How does a small helical binder grip a β-sheet face made largely of charged and polar side chains? This site, on a Tat pathway signal sequence domain protein from Streptosporangiaceae, mixes arginines and lysines with threonines, an asparagine and tyrosines. Covering such groups costs them their water, and a binder has to offer something in return.

The target sequence is: MIKSLTGTLLVAAAATTLMAAPAAASTAGASSASVSASTATSKSAATASAQLIRTKVYFGRCRDTCTIKVRVTNISRRNLFNVRLNARLKVNGRKAGTCTDYVGGLRARRTTWAACTVRTSTLSNLYNDYLDGFSGFRYYASTYVSYRYYR

The starting minibinder, 64 residues with two helices, is: DREKKRLAFAEVDPLFDALMDTIEEIERMYENGEISEEELEEAKEAARQAFVAASDEVYEYYSQ

Predicted complex (target, then binder):
């Protein structure tokens, strides 16, 4: 912990020179990032309900508003209904807003697309800070898909 | 009924934000060795189920 602080200071000095480093670090949260809080990929023993849906995040335009597109796959043999996407955007590690989309029905083994757009003053301000050269613009999303099915 | 749907989403958005904060804290506890892998998955699932229950109440209210 204390040694990591010293190492952090060295990284901070490098981060000072890395202020000239491109916002390419923001590419880790780029539109193709599949950061998903659905965590349907966690251990199978405790996540039986997560076995029904798989998601992948694809960003649309992400600037002063941010469109989060999600490819939603029903990997089960059950027809799902009331399928909904919830998403939270973070930029530079800060919460930038949430959004929701109603998918509706999703038949067994089928894939569909959901999308929603974050339109918050927080996001706009973070984007303006980036344009003014005060920060990077590294974004990523956490998603969760909820649903029901008939037994 | 687009207005009812918009209102429902507005109420669910903060519930989802809270769920994500809870998940992040649980994951931090696991990474720090404070909980086991089994406890991690159980806690995350419990939080998800609480969110589903709360959000379903919102959707039912606005479906009237």
């Amino acid at each position: 912990m204390i040694k990591s602080l010293t190492g952090t200071l060295l990284v901070a000095a490098a981060a000072t020179t890395l202020m000239a480093a491109p916002a390419a670090a923001s590419t880790a949260g780029a539109s193709s990032a599949s950061v998903s809080a659905s965590t349907a990929t966690s251990k199978s023993a405790a996540t039986a309900s997560a076995q029904l849906i798989r998601t992948k995040v694809y960003f649309g335009r992400c600037r002063d508003t941010c469109t989060i597109k999600v490819r939603v796959t029903n990997i089960s043999r059950r027809n799902l209904f009331n399928v909904r996407l919830n998403a939270r955007l973070k930029v530079n590690g800060r919460k930038a807003g949430t959004c929701t989309d109603y998918v509706g029905g999703l038949r067994a083994r089928r894939t569909t697309w959901a999308a929603c757009t974050v339109r918050t003053s927080t996001l706009s301000n973070l984007y303006n800070d980036y344009l003014d050269g005060f920060s990077g613009f590294r974004y990523y999303a956490s998603t969760y898909v909820s649903y029901r099915y008939y037994r | 009924d687009r207005e009812k749907k918009r209102l429902a989403f507005a109420e669910v958005d903060p519930l989802f934000d809270a769920l994500m904060d809870t998940i992040e804290e649980i994951e931090r506890m696991y990474e720090n060795g404070e909980i086991s892998e089994e406890e991690l998955e159980e806690a995350k699932e419990a939080a998800r189920q609480a969110f589903v229950a709360a959000s379903d109440e919102v959707y039912e209210y606005y479906s009237q």

All structures and binding outcomes here are computed, and none has been checked by experiment. Each candidate carries substitutions in the binder and is compared with the parent sequence, meaning the best design up to that point.

Glu24→Tyr + Gln49→Thr is predicted to bind worse. Glu24, on the first helix, forms salt bridges with the target's Arg88 and Lys90, while Gln49, on the second, has no stable contact. The candidate cannot be placed reliably on the target, and this pair alone does not show which substitution is responsible.

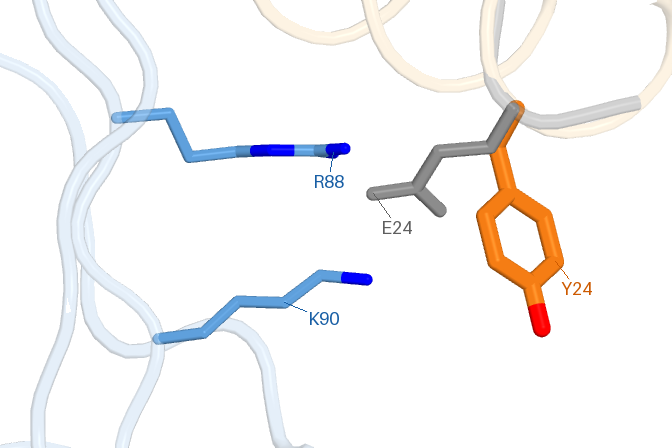
Glu24→Tyr overlaid on the parent pose, with the old side chain gray, the new one orange, and target Arg88 and Lys90 blue. Dashes in these pictures mark polar contacts in a single prediction; only those that persist from model to model count as bonds in the text.

Glu24→Tyr alone is also predicted to bind worse, again with an uncertain placement. This substitution is therefore enough to do harm, probably because a neutral ring cannot replace a carboxylate between basic side chains.

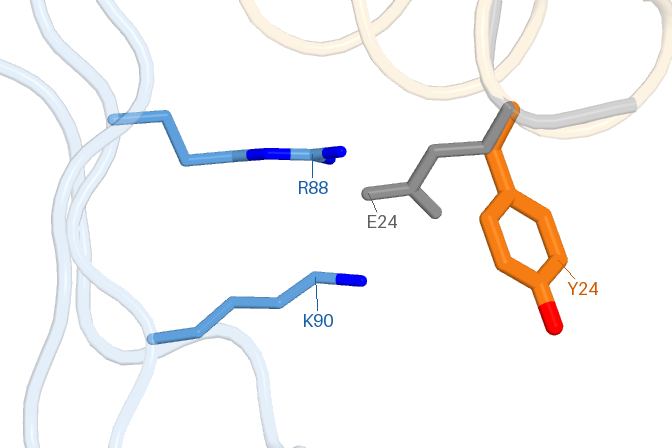
Glu24→Tyr alone, overlaid beside target Arg88 and Lys90.

With Met20→Asp, predicted binding is worse. Met20, on the first helix, lies against the target's Arg88, and the aspartate version finds no dependable position. An acid near arginine sounds attractive, but arginine also has methylenes and a flat face, which methionine may cover better.

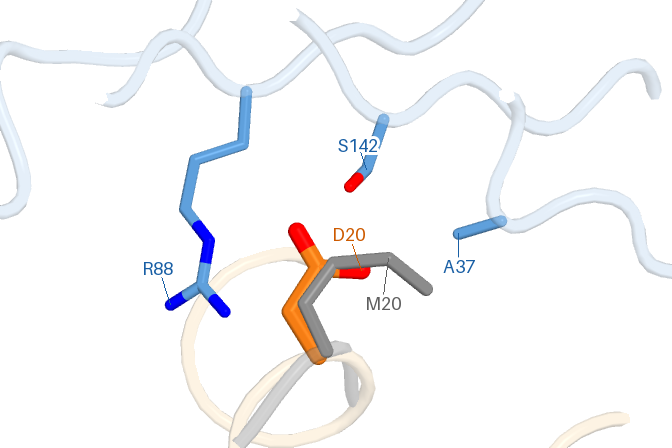
Met20→Asp overlaid near target Ala37, Arg88 and Ser142.

Lys44→Met leaves predicted binding about the same. The binder shifts, but neither side chain at this second-helix position keeps contact with the target, so the result is unsurprising. Lys44 stays.

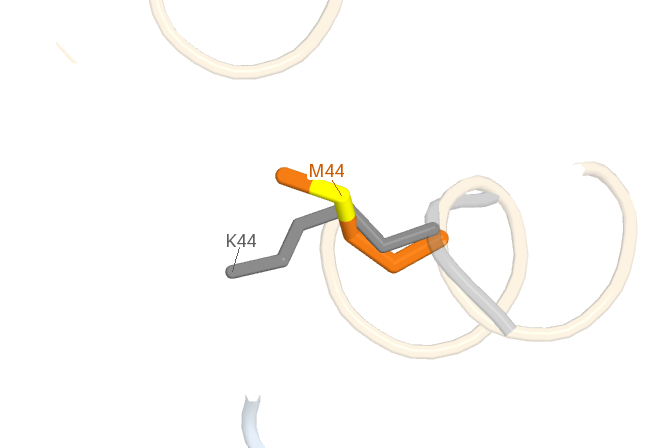
Lys44→Met, with no target residue close enough to draw.

The candidate Phe51→Asn + Val52→Phe is predicted to bind worse. On the second helix, Phe51 rests on the target's Asn86 and Tyr144, while Val52 only grazes Tyr144. No clear binding arrangement emerges afterwards. Losing the ring at 51 is a plausible cause, though added bulk at 52 could contribute.

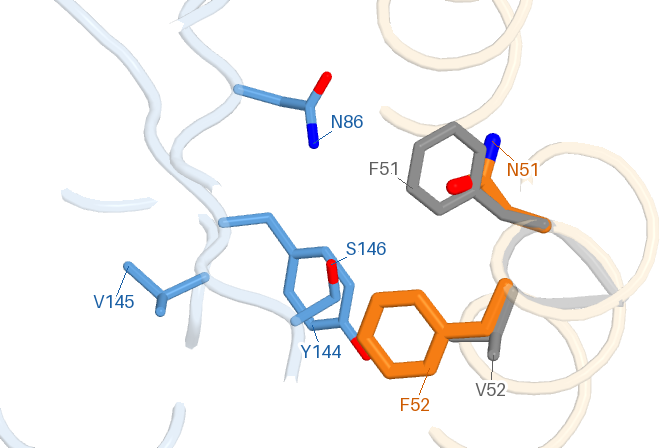
Phe51→Asn + Val52→Phe overlaid near target Asn86, Tyr144 and Ser146.

Arg48→Asp is expected to bind worse. Arg48 reaches from the second helix to lie against the target's Tyr144, and the candidate's placement is unresolved. A short acid presumably cannot reproduce the broad contact that arginine makes with an aromatic ring.

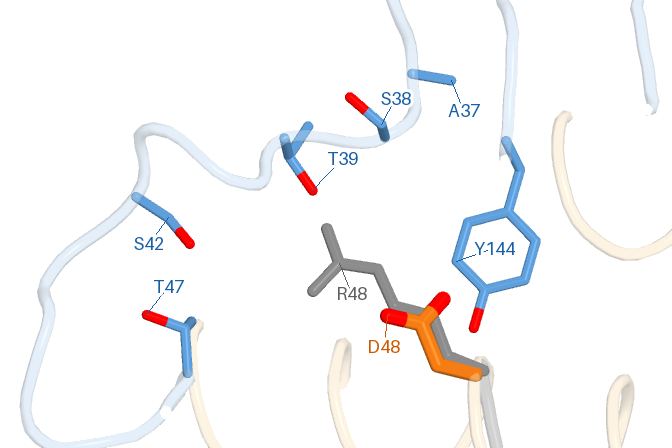
Arg48→Asp overlaid near target Tyr144, Ser38 and Thr39.

Asp13→Asn is predicted to bind far better and enters the parent sequence. Both versions of this first-helix residue sit against the target's Thr98 and hydrogen-bond to Thr100, although the binder adopts a different pose. The contacts do not explain so large a gain. One possibility is that a neutral amide is cheaper to bury against threonines than a carboxylate.

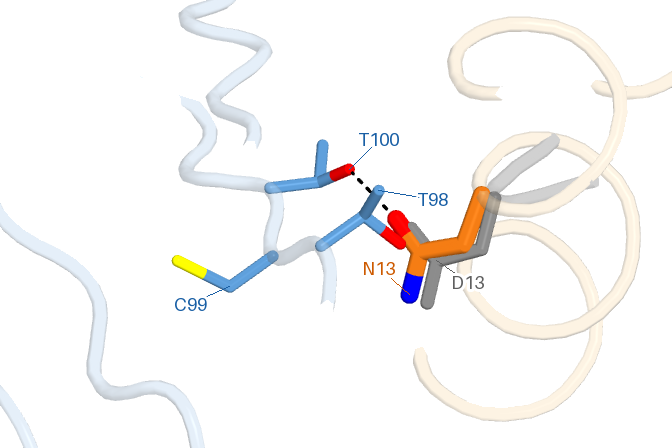
Asp13→Asn beside target Thr98, Cys99 and Thr100.

For Asp21→Trp, the prediction is far worse binding. Asp21, on the first helix, pairs with the target's Arg88 and Lys95, whereas the tryptophan candidate has no trustworthy placement. Lost charge pairing, added bulk or both could be responsible.

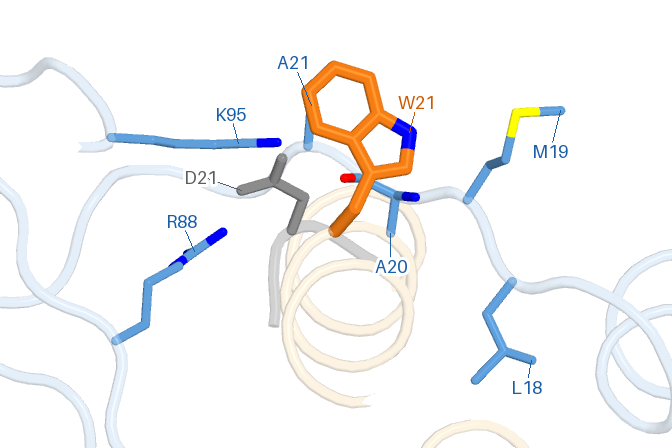
Asp21→Trp with nearby target residues, including Arg88 and Lys95.

Tyr59→Arg is predicted to bind far worse. The second-helix tyrosine leans on the target's Arg84. Arginine still touches that residue but brings positive charges together, so repulsion is a likely cause. The binder also shifts, and its Phe9 packing and Asn13 hydrogen bond with target Thr100 both disappear.

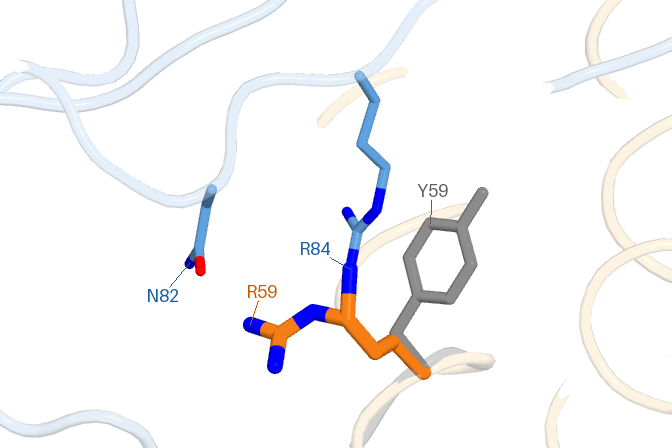
Tyr59→Arg beside target Asn82 and Arg84.

Phe9→Tyr + Glu31→Arg is predicted to bind better, and both first-helix substitutions are carried forward. The pose shifts, yet Tyr9 covers the target's Thr100 as phenylalanine does, and position 31 has no lasting contact before or after. The contacts offer no clear explanation, and neither substitution can be credited alone.

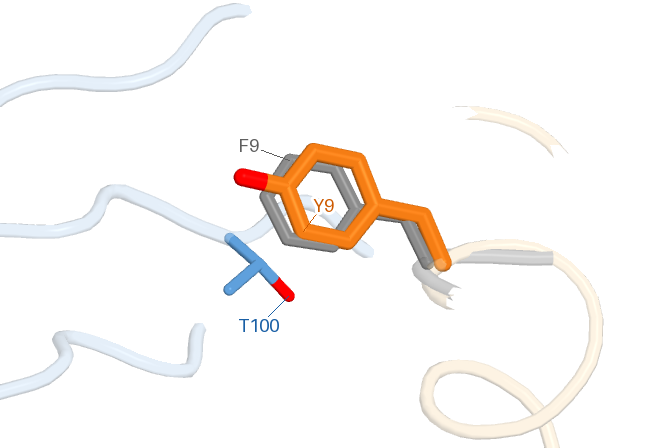
Phe9→Tyr beside target Thr100.

Arg2→Glu makes no appreciable difference to predicted binding and is not kept. Neither residue, at the start of the first helix, engages the target steadily. The binder moves and loses the hydrogen bond from its Asn13 to target Thr100, without an evident net cost.

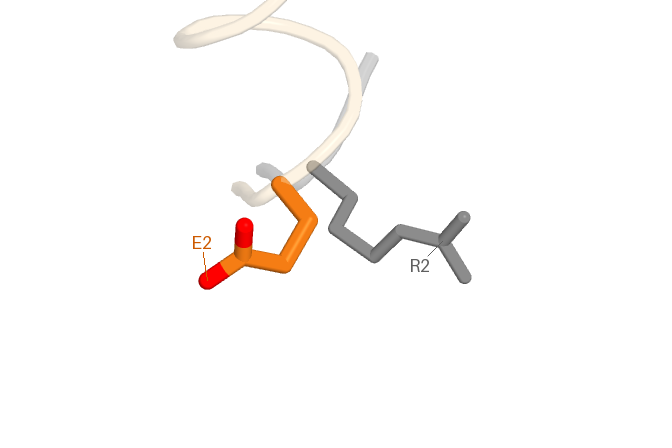
Arg2→Glu, with no target residue near enough to show.

With Ile35→Met, the binder is expected to bind about as well as before. This position lies in the loop between the helices and has no consistent target partner in either form. The modeled pose is different, but the parent sequence stands.

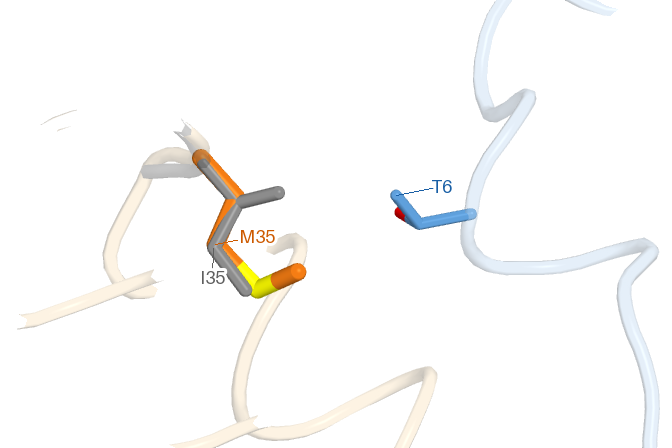
Ile35→Met with target Thr6.

Glu24→Asp is predicted to bind worse. Aspartate preserves the salt bridges to the target's Arg88 and Lys90, but the binder sits differently. Perhaps an acid shorter by one methylene reaches those partners only at the expense of fit elsewhere. Together with the tyrosine result, this suggests that both charge and length matter.

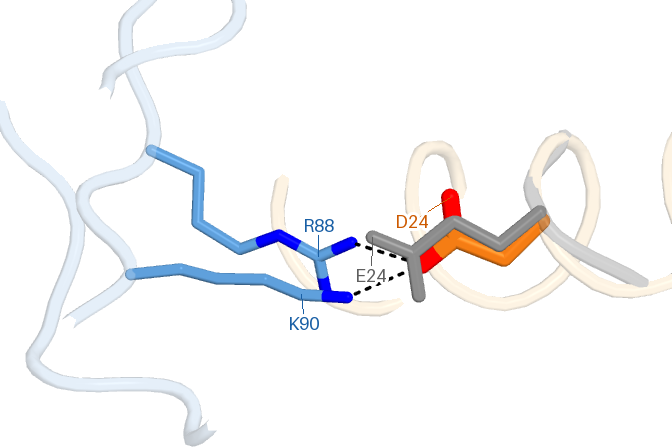
Glu24→Asp beside target Arg88 and Lys90.

Better binding is predicted for Ala8→Val, which joins the parent sequence. Neither side chain at this first-helix position holds a target contact, so the effect appears indirect. As the pose shifts, binder Tyr9 gains a hydrogen bond to the backbone of target Tyr102. Binder Asn13 adds a backbone hydrogen bond with target Thr98 and packing against Cys99, while binder Phe16 loses touch with target Thr143.

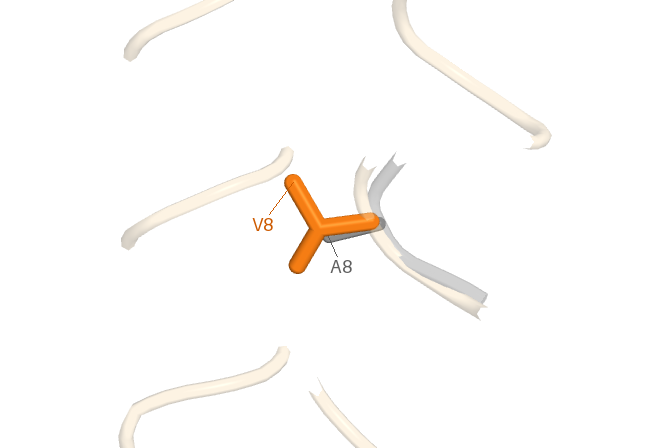
Ala8→Val, with no target residue within drawing range.

Val52→Trp is predicted to bind worse. Valine only brushes the target's Arg84, Tyr144 and Ser146. Tryptophan settles against Arg148 in a target loop, and the shifted binder also brings its Tyr9 against target Asp101. These new contacts do not account for the decline, though accommodating the large ring may compromise the overall fit.

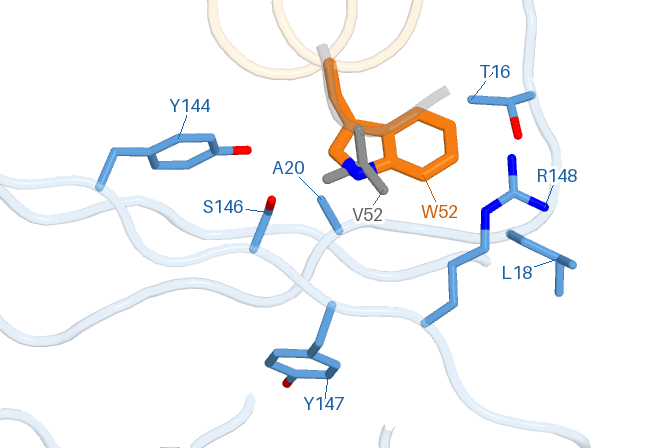
Val52→Trp with nearby target residues, including Tyr144, Ser146 and Arg148.

Met20→Arg gives far worse predicted binding. Methionine's contact with the target's Arg88 gives way to a complex that cannot be modeled with confidence. Repulsion may contribute, but since aspartate also fares poorly, the simpler inference is that this position prefers an uncharged packing side chain.

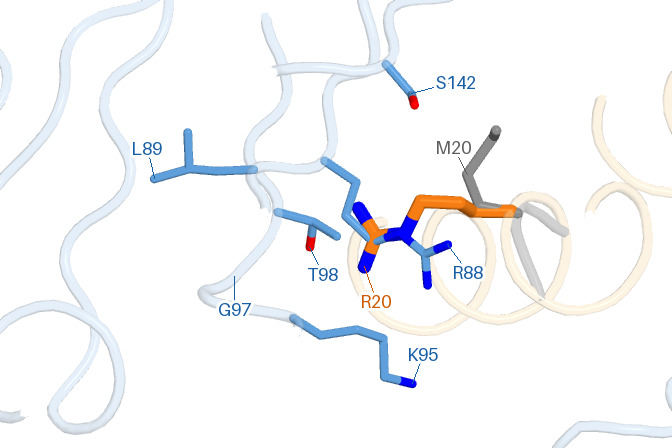
Met20→Arg overlaid near target Arg88, Lys95 and Thr98.

Phe51→Trp + Val52→Asp is predicted to bind far worse. The substitutions enlarge the ring that rests on target Asn86 and Tyr144 and put a charge at the neighboring rim position. With no reliable placement, their effects cannot be separated, but keeping an aromatic at 51 is evidently insufficient in this pair.

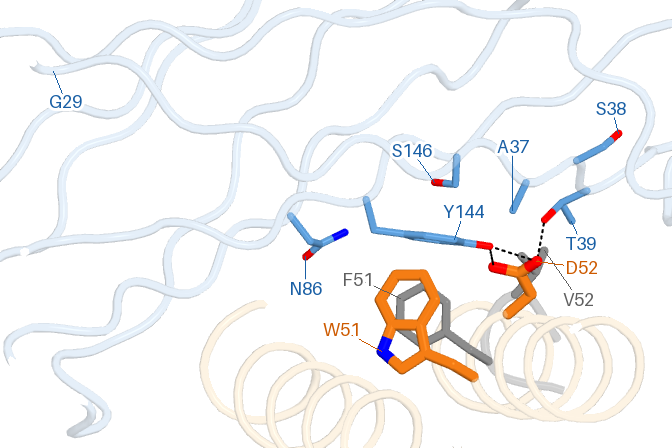
Phe51→Trp + Val52→Asp near target Asn86, Tyr144 and Ser146.

Arg2→Glu, now on the parent sequence containing Val8, is predicted to bind better and is kept. The pose shifts, but position 2 still has no persistent contact to explain the gain. Long-range attraction to the basic site is conceivable, although the earlier neutral result means any benefit may depend on the background or reflect variation in the modeling.

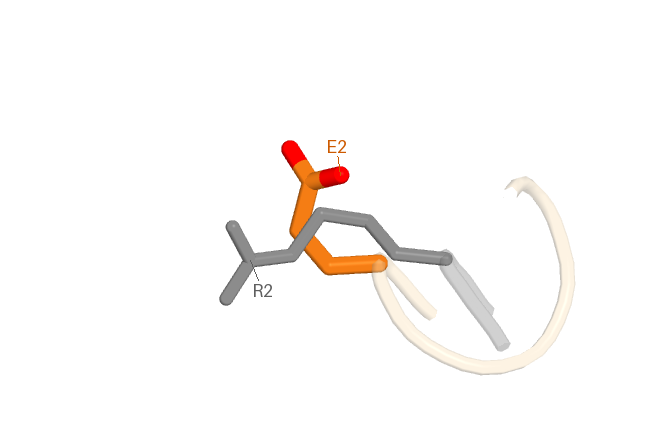
Arg2→Glu in the Val8 background, with no target residue close enough to draw.

The best design overall is Arg2→Glu + Ala8→Val + Phe9→Tyr + Asp13→Asn + Glu31→Arg. It is predicted to bind far better than the starting design, with a confidently modeled interface.

Its sequence is: DEEKKRLVYAEVNPLFDALMDTIEEIERMYRNGEISEEELEEAKEAARQAFVAASDEVYEYYSQ

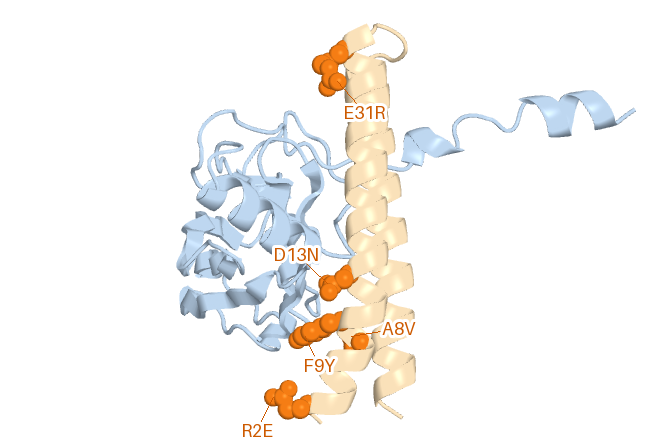
The whole final complex, with the target pale blue, the binder pale orange and the substituted side chains as orange spheres.

The predictions favor a first helix that presents acids to the target's basic cluster and neutral groups to its threonines. Binder Asp17 and Asp21 pair with target Arg88 and Lys95, and Glu24, preferred over the shorter aspartate, reaches Arg88 and Lys90. Among these acids, Met20 supplies uncharged packing. Binder Asn13 offers an amide to target Thr98 and Thr100, the largest predicted gain from one substitution, while Tyr9 covers Thr100 and bonds to the target backbone at Tyr102.

The favored interface also uses broad, flat side chains. Binder Phe16 spans target Asn86, Ala87, Arg88 and Tyr144, and binder Phe51 and Arg48 join it around Tyr144, with Arg48 also hydrogen-bonding to target Ser32. The target's Arg84 is met by binder Tyr59 and a salt bridge from Asp56. Support for Phe16, Asp17 and Asp56 comes only from modeled contacts, since no candidate changes them.

The predictions argue against removing the acids at binder positions 21 and 24, placing either charge at 20, or using aspartate at 48 or arginine at 59. They also favor leaving Phe51 and Val52 together, without extra bulk at 52, even when a larger side chain reaches a new partner.